User: A binder for this bacterial ketosteroid isomerase homolog faces a site that mixes greasy side chains with polar groups and exposed loop backbone. How can it cover the former while replacing the hydrogen bonds the latter make with water?

The target is MKSDDLDSAIEQSHAALSAILKGDPSLYKALYSHTEDVTLGNPFGPYARGRKQVEATLEGAASHYRDGEGTGVELVAKYVSDGLACVVEVERGRTKVGGAEELVAVAVRVTSLFRLEQGAWKLVHRHADPITTPRPASSVISR

The starting 63-residue minibinder is SKYSDEDREEILERALKKAKEAGNEGAILLIKNMAKNPEYAKKQMDKFDTKEDIIKDIMSFGF

Modelled complex:
């Protein structure tokens, strides 16, 4: 298995994107570490912390997508040291949302942390947001 | 179904207000599609025991 190779784990994360856009969270769940320090920040909600919450969040997100696929990933930066890697990407895809028949394009900025665990690189943190084009500064005001 | 038609309409209206206030374009799209697809909306909302949990799901979905 190529999961002991960071580039292979990154490729697995891209396959996981395509799968979740089809409504299948299984590849993300397999790539995520089983440690309790995992986190997930999906673009529209608060962080999930711990394996149970991360799995529930992935399952919830997947349930709203159908018939999708990843359409491209741009690597922005990769930082690797001492069994920890940070990968910064822009992910693009298309999918059907909420029972609709129309395919819509989706795009998110992503920061992913991978940790080398017993010879395999596992996802321990993902932060995604939809800020792939400029937003007004007022978008940060908390209400 | 756990929720009446009136309950589902209320849930979507409350979620839409929050999504617009937050600039949450993904949630706005999801809400629009649920309104156009009531059998999908029923199925998804019936997964949750409270209206608040449904709204949280709508506001926080993503990939």
């Amino acid at each position: 298995m190529k999961s002991d190779d960071l580039d292979s784990a990154i490729e697995q994360s891209h396959a996981a994107l395509s799968a979740i856009l089809k409504g299948d969270p299984s590849l993300y769940k397999a790539l995520y570490s089983h440690t309790e320090d995992v986190t997930l920040g999906n673009p529209f909600g608060p962080y999930a912390r711990g394996r149970k919450q991360v799995e529930a969040t992935l399952e919830g997100a997947a349930s709203h997508y159908r018939d999708g696929e990843g359409t491209g990933v741009e690597l922005v930066a990769k930082y690797v040291s001492d069994g920890l890697a940070c990968v910064v990407e822009v992910e693009r895809g298309r999918t059907k949302v909420g029972g609709a028949e129309e395919l819509v394009a989706v795009a998110v900025r992503v920061t992913s942390l991978f940790r080398l665990e017993q010879g395999a690189w596992k996802l321990v943190h993902r932060h995604a947001d939809p800020i792939t084009t400029p937003r007004p500064a007022s978008s940060v005001i908390s209400r | 179904s756990k929720y009446s038609d009136e309950d589902r309409e209320e849930i979507l209206e409350r979620a839409l207000k929050k999504a617009k206030e937050a600039g949450n374009e993904g949630a706005i799209l999801l809400i629009k599609n649920m309104a156009k697809n009531p059998e999908y909306a029923k199925k998804q909302m019936d997964k949750f025991d409270t209206k608040e949990d449904i709204i949280k799901d709508i506001m926080s979905f993503g990939f």

Advisor: We can compare each design with the reference, the best design so far, on which it is built. All structures and binding changes here are computed predictions, not experimental observations.

User: Binder Glu25 forms a salt bridge with target Arg135, and binder Phe63 rests against target Leu17, Leu21, Tyr65, Val106 and Val108. Would E25D with F63N raise or lower binding?

Advisor: Lower it sharply, the prediction says, and no reliable bound arrangement emerges. Putting a polar amide among greasy residues may be costly, though the mutations' effects can't be separated.

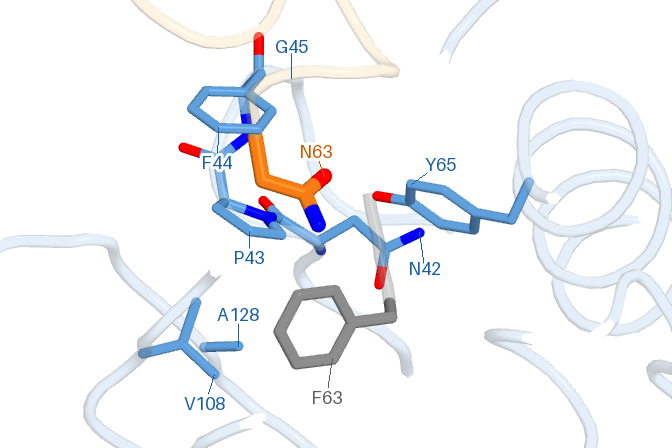
F63N laid onto the earlier design's pose near target Phe44, Tyr65 and Val108, with the old side chain gray, the new orange and target residues blue. Each close-up shows one of several predicted models, with close polar atoms joined by dashes; the text follows the consensus of the predictions, so the two can differ.

User: Binder Met59, in helix 4, only grazes target Phe44. Which way does M59W shift affinity?

Advisor: Upward, as modelled, making this the reference. Trp59 also only grazes Phe44, so direct contact explains little. Small adjustments may help, since binder Ser60 gains a backbone hydrogen bond to target Asn42.

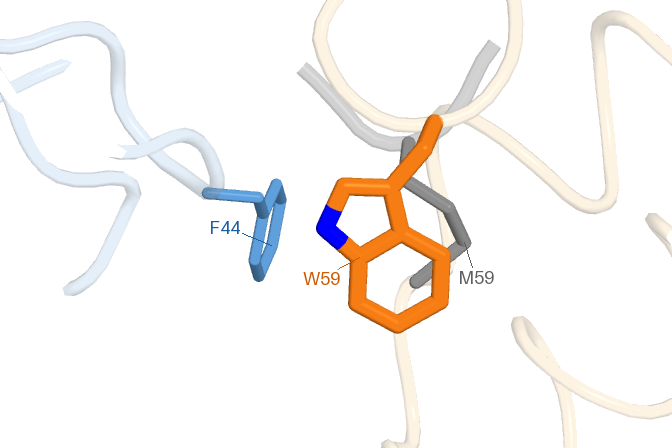
M59W beside target Phe44.

User: Binder Leu30 and Phe61 both touch target His64 and Val97, and Phe61 also meets target Tyr65. How does L30P with F61M stack up against the reference?

Advisor: Far behind in predicted binding, with no dependable placement. Proline may disrupt helix 2, and methionine lacks the flat ring, so either could contribute.

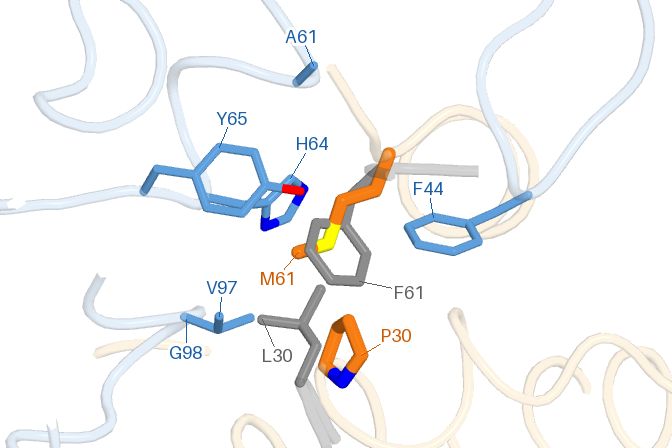
L30P and F61M near target His64, Tyr65 and Val97.

User: Binder Leu29, in helix 2, lies against target Val97 and Val104, while binder Ser60 bonds through its backbone to target Asn42. Would L29Y with S60G lose grip?

Advisor: No, its grip is predicted to tighten, and both mutations carry forward. Tyr29 keeps the valine contacts and adds a hydrogen bond to target Glu102, while Gly60 retains the backbone bond. Tyrosine plausibly suits a greasy patch with a polar edge, though neither mutation can claim the credit alone.

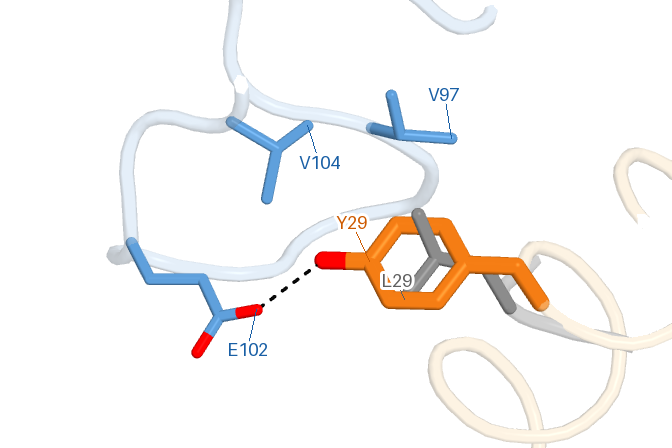
L29Y with target Val97, Glu102 and Val104.

User: Binder Tyr40, in helix 3, hydrogen-bonds to target His64 and the Ser63 backbone. Binder Trp59 now bonds to the backbone of target Phe44. Is Y40D with W59N likely to gain or lose affinity?

Advisor: It is expected to lose a great deal. Asp40 touches only target Gly99, and Asn59 merely brushes target Phe44 and Gly45. The shorter side chains probably cannot reach the old bonding partners.

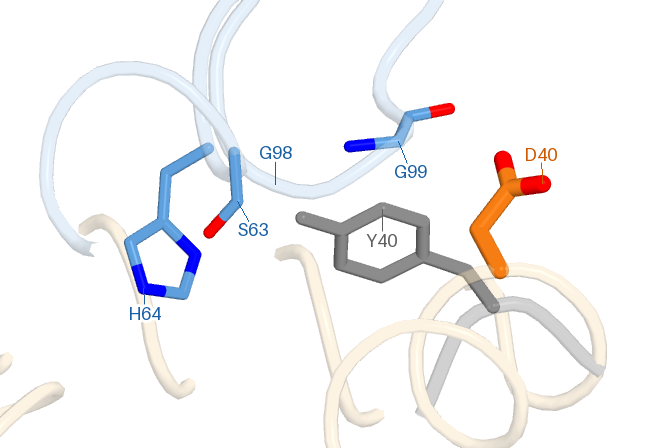
Y40D near target Ser63, His64, Gly98 and Gly99.

User: Binder Asn24, in a loop, leans on target Phe44. With N24A, is binding tightened or loosened?

Advisor: Greatly loosened, in the prediction. Ala24 makes no steady target contact, and binder Trp59 loses its bond to Phe44. Asparagine may help hold this corner of the interface together.

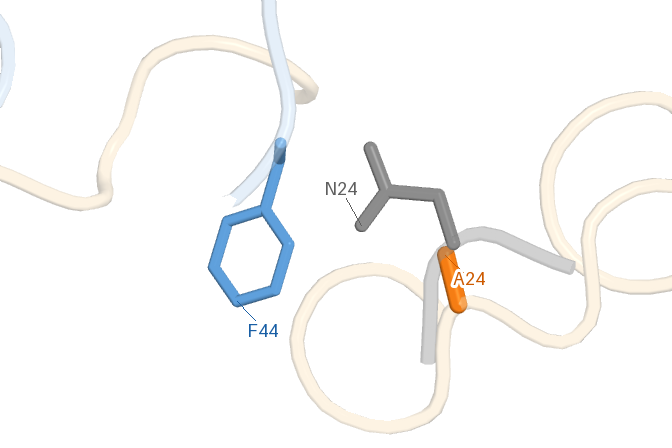
N24A beside target Phe44.

User: Binder Gly62, in the C-terminal loop, makes a backbone hydrogen bond to target Asn42. Would G62M raise or lower binding?

Advisor: It is predicted to raise it, and this becomes the reference. Met62 keeps that bond and settles against target Pro43 and Phe44, probably covering nonpolar surface that glycine leaves open. Binder Phe63 also gains target Leu40 and Leu58, while losing target Leu21 and a backbone bond to Arg126.

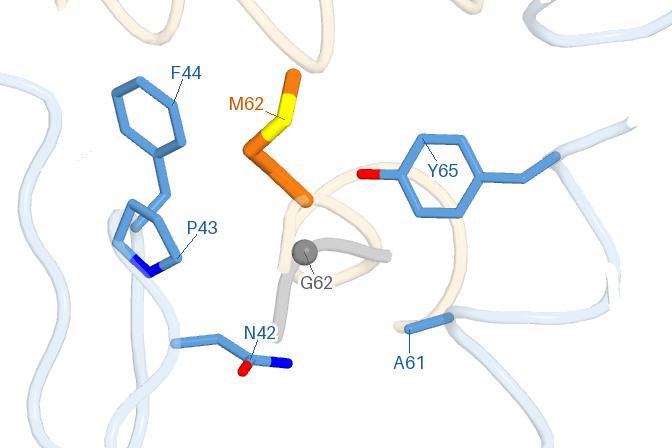
G62M with target Asn42, Pro43 and Phe44.

User: Binder Asn24 still touches target Phe44. How does N24Y compare with the reference?

Advisor: Far behind on computed binding. Tyr24 also contacts Phe44, and hydrogen bonds even appear elsewhere, so the contacts don't explain the drop.

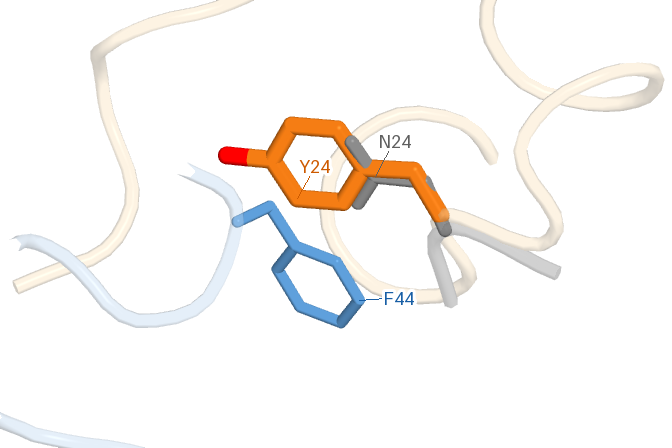
N24Y beside target Phe44.

User: Binder Asn33, in helix 2, bonds to the backbone of target Val97 and touches target Gly98 and Ala100. Binder Lys47 skims target Ser63. Would N33E with K47R lose grip?

Advisor: Yes, its modelled grip loosens drastically, leaving no trustworthy complex. Unlike asparagine, glutamate cannot donate a hydrogen bond to a backbone carbonyl, which may matter, although K47R could contribute.

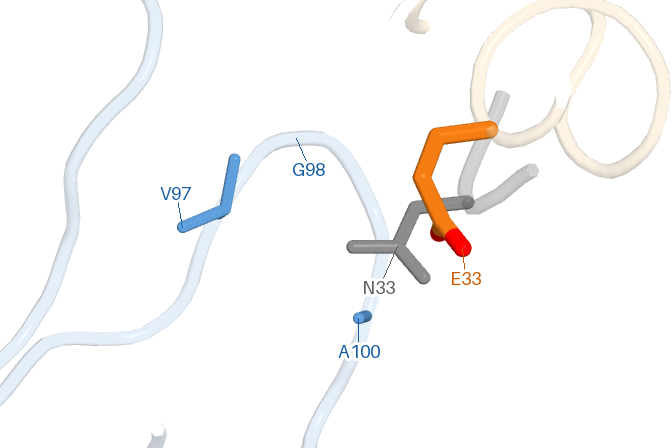
N33E near target Val97, Gly98 and Ala100.

User: Binder Glu25, originally paired with target Arg135, now only brushes target Phe44. Does E25G gain or lose affinity?

Advisor: Likely neither; predicted affinity holds and the reference stays. Gly25 brushes Phe44 too, suggesting that the glutamate contributes little here.

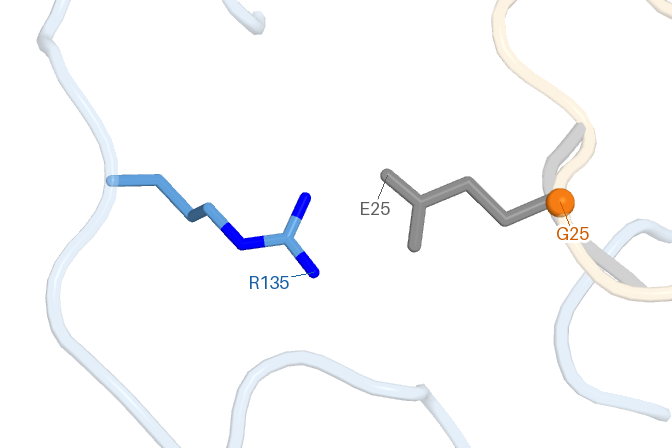
E25G with target Arg135.

User: N33L replaces the binder amide that bonds to target Val97's backbone. Is binding tightened or loosened?

Advisor: Severely loosened, by the prediction, with no convincing docked position. Leucine is similar in size but its side chain cannot hydrogen-bond, so this lone mutation points to the amide's importance.

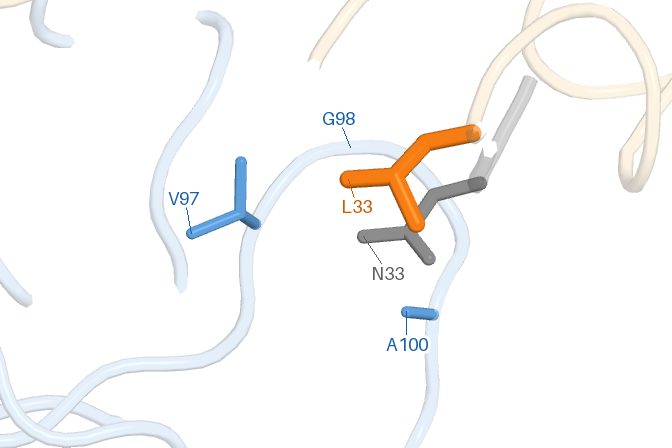
N33L near target Val97, Gly98 and Ala100.

User: Would N24D, which keeps the shape of binder Asn24 against target Phe44, raise or lower binding?

Advisor: Lower it considerably, as computed. Asp24 still touches Phe44, but binder Trp59 loses its hydrogen bond there. Taken with alanine and tyrosine, this suggests the position needs a compact, neutral polar group.

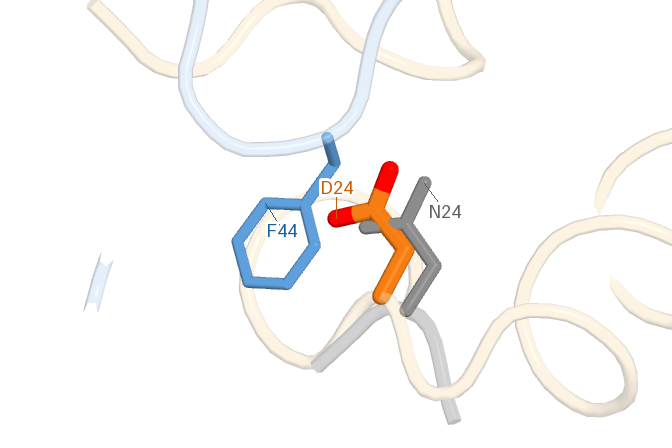
N24D beside target Phe44.

User: Binder Phe61 nestles against target His64, Tyr65 and Val97. Which way does F61M alone shift affinity?

Advisor: Steeply downward, in the prediction. Met61 only skims target Asn42 and Ala61, and binder Met62 loses its backbone bond. The rigid ring probably seats the binder's tail in a way a flexible chain cannot.

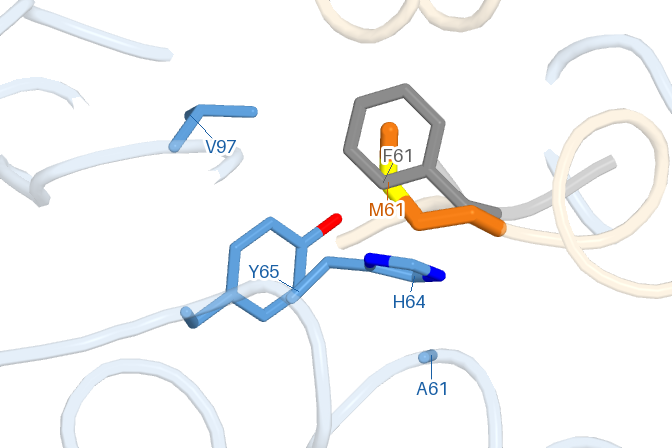
F61M with target Ala61, His64, Tyr65 and Val97.

User: Binder Leu30 sits against target His64 and Val97. How does L30T measure up to the reference?

Advisor: Behind it in predicted binding. Thr30 makes only glancing contact with those residues and target Gly98. Being shorter and more polar, it probably fills the space less well.

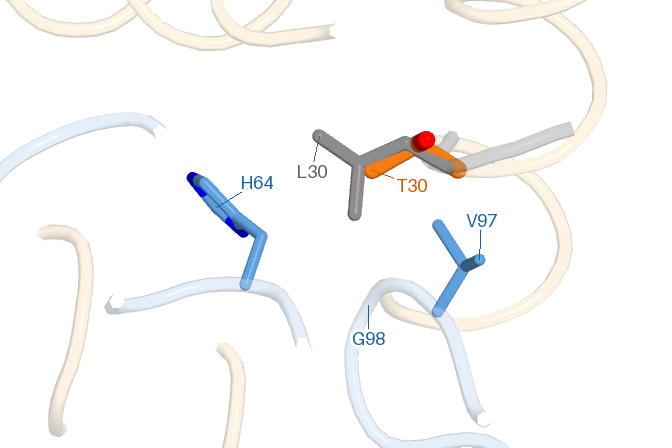
L30T near target His64, Val97 and Gly98.

User: Binder Asp57, in helix 4, hydrogen-bonds to target His64. Would D57G lose grip?

Advisor: Yes, a large loss is predicted, and the binder's placement becomes uncertain. Glycine removes the carboxylate that pairs with the histidine and may also destabilize the helix.

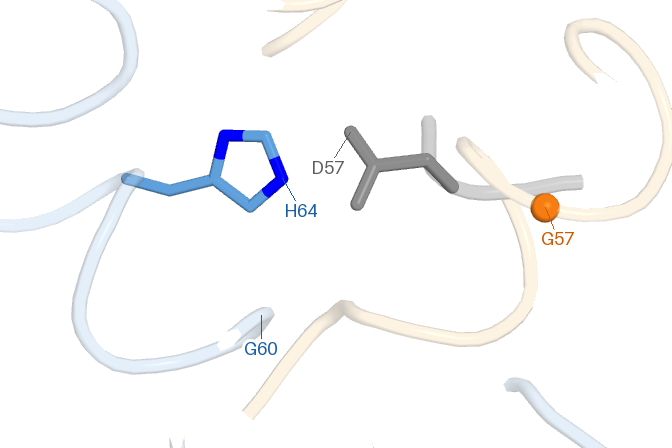
D57G near target Gly60 and His64.

User: Binder Phe63 now fills a pocket that includes target Leu17, Ile20, Tyr28, Leu40, Leu58 and Tyr65. Is F63I likely to gain or lose affinity?

Advisor: Neither; computed affinity is about level, so the reference keeps phenylalanine. Ile63 retains target Ile20, Leu40, Leu58 and Tyr65, and adds a backbone bond to target Arg126. The pocket seems to accept hydrophobic bulk without needing a ring.

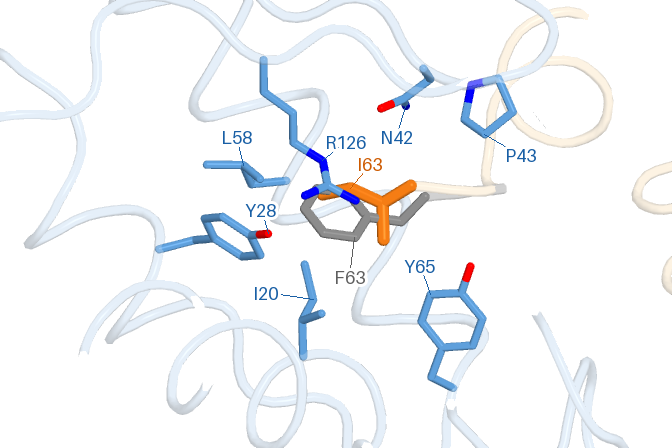
F63I among target Ile20, Tyr28, Leu58, Tyr65 and Arg126.

User: Binder Trp59 hydrogen-bonds to target Phe44's backbone. With W59Q, is binding tightened or loosened?

Advisor: Loosened, as modelled. Gln59 grazes Phe44 without that bond, and binder Phe63 loses packing against target Leu40 and Tyr65. The rigid indole may position its hydrogen-bond donor better than an amide does.

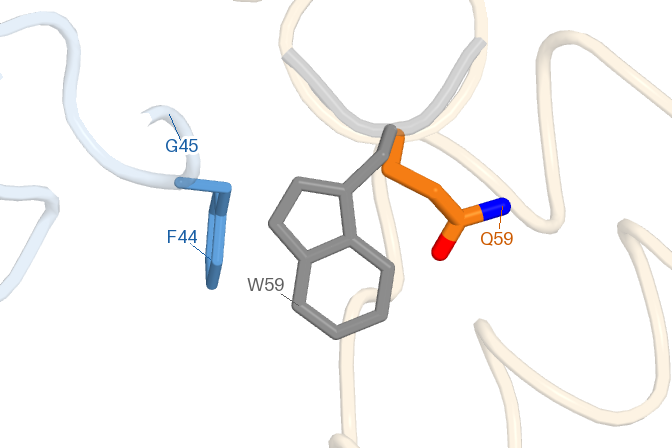
W59Q beside target Phe44 and Gly45.

User: Binder Asn33 bonds to target Val97, and binder Tyr40 to target Ser63 and His64. Would N33F with Y40T raise or lower binding?

Advisor: Predicted binding falls a long way, and no credible complex emerges. Phenylalanine cannot replace the amide's bond and threonine lacks tyrosine's reach, so both may contribute.

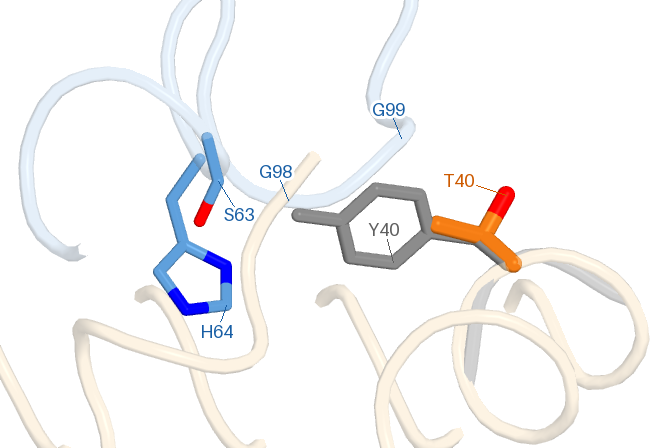
Y40T laid onto the earlier design's pose near target Ser63, His64, Gly98 and Gly99.

User: Binder Asn24 touches target Phe44, and binder Asn33 holds the backbone of target Val97. How does N24F with N33M stack up?

Advisor: Far behind the reference in modelled binding. Phe24 still meets target Phe44, and Met33 touches target Gly98 and Ala100 but makes no bond to Val97. Greasy contact apparently cannot replace these amides, though each mutation's share is unknown.

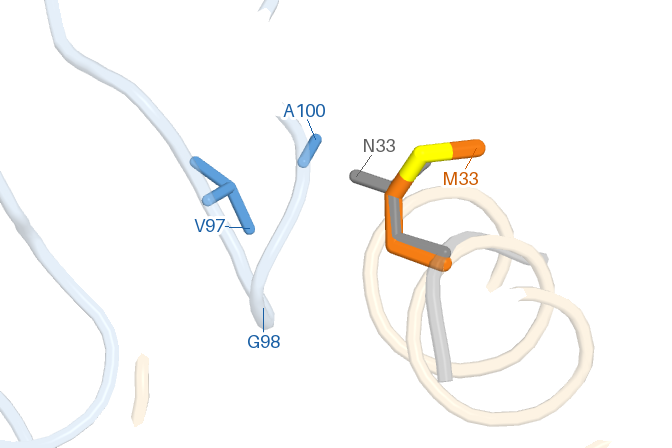
N33M near target Val97, Gly98 and Ala100.

User: Which design is best overall?

Advisor: The one carrying L29Y, M59W, S60G and G62M, which is predicted to bind far better than the start and has a confidently modelled interface.

Its sequence is SKYSDEDREEILERALKKAKEAGNEGAIYLIKNMAKNPEYAKKQMDKFDTKEDIIKDIWGFMF

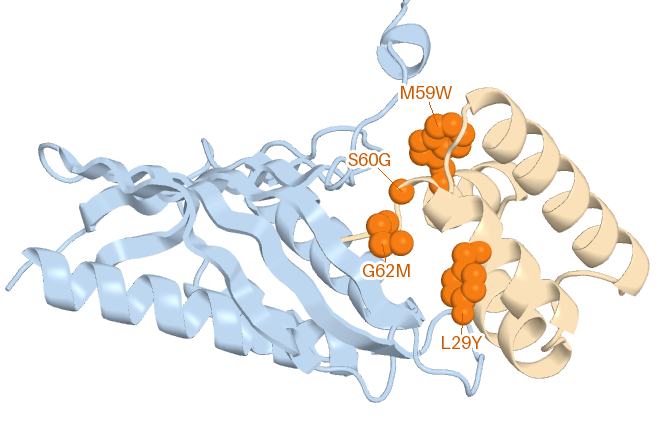
The whole final complex, with the target pale blue, the binder pale orange and side chains that differ from the start as orange spheres.

User: What does this target want from a binder?

Advisor: The predictions favor a hydrophobic binder tail: an aromatic ring at 61 against target His64, Tyr65 and Val97, methionine at 62 over target Pro43 and Phe44, and phenylalanine or isoleucine at 63 in the greasy pocket. On helix 2 they favor leucine at 30 and probably tyrosine at 29, though its benefit appears only together with glycine at 60.

Around that core they favor specific polar groups: binder Asn33 for the target Val97 backbone, binder Asp57 and probably Tyr40 for target His64, and binder Trp59 and Asn24 beside target Phe44. Binder position 25 tolerates losing its side chain. The changes to avoid are swapping either asparagine for a charged or greasy residue, removing the ring at 61, and shortening the side chains that reach the target's histidine or loop backbone.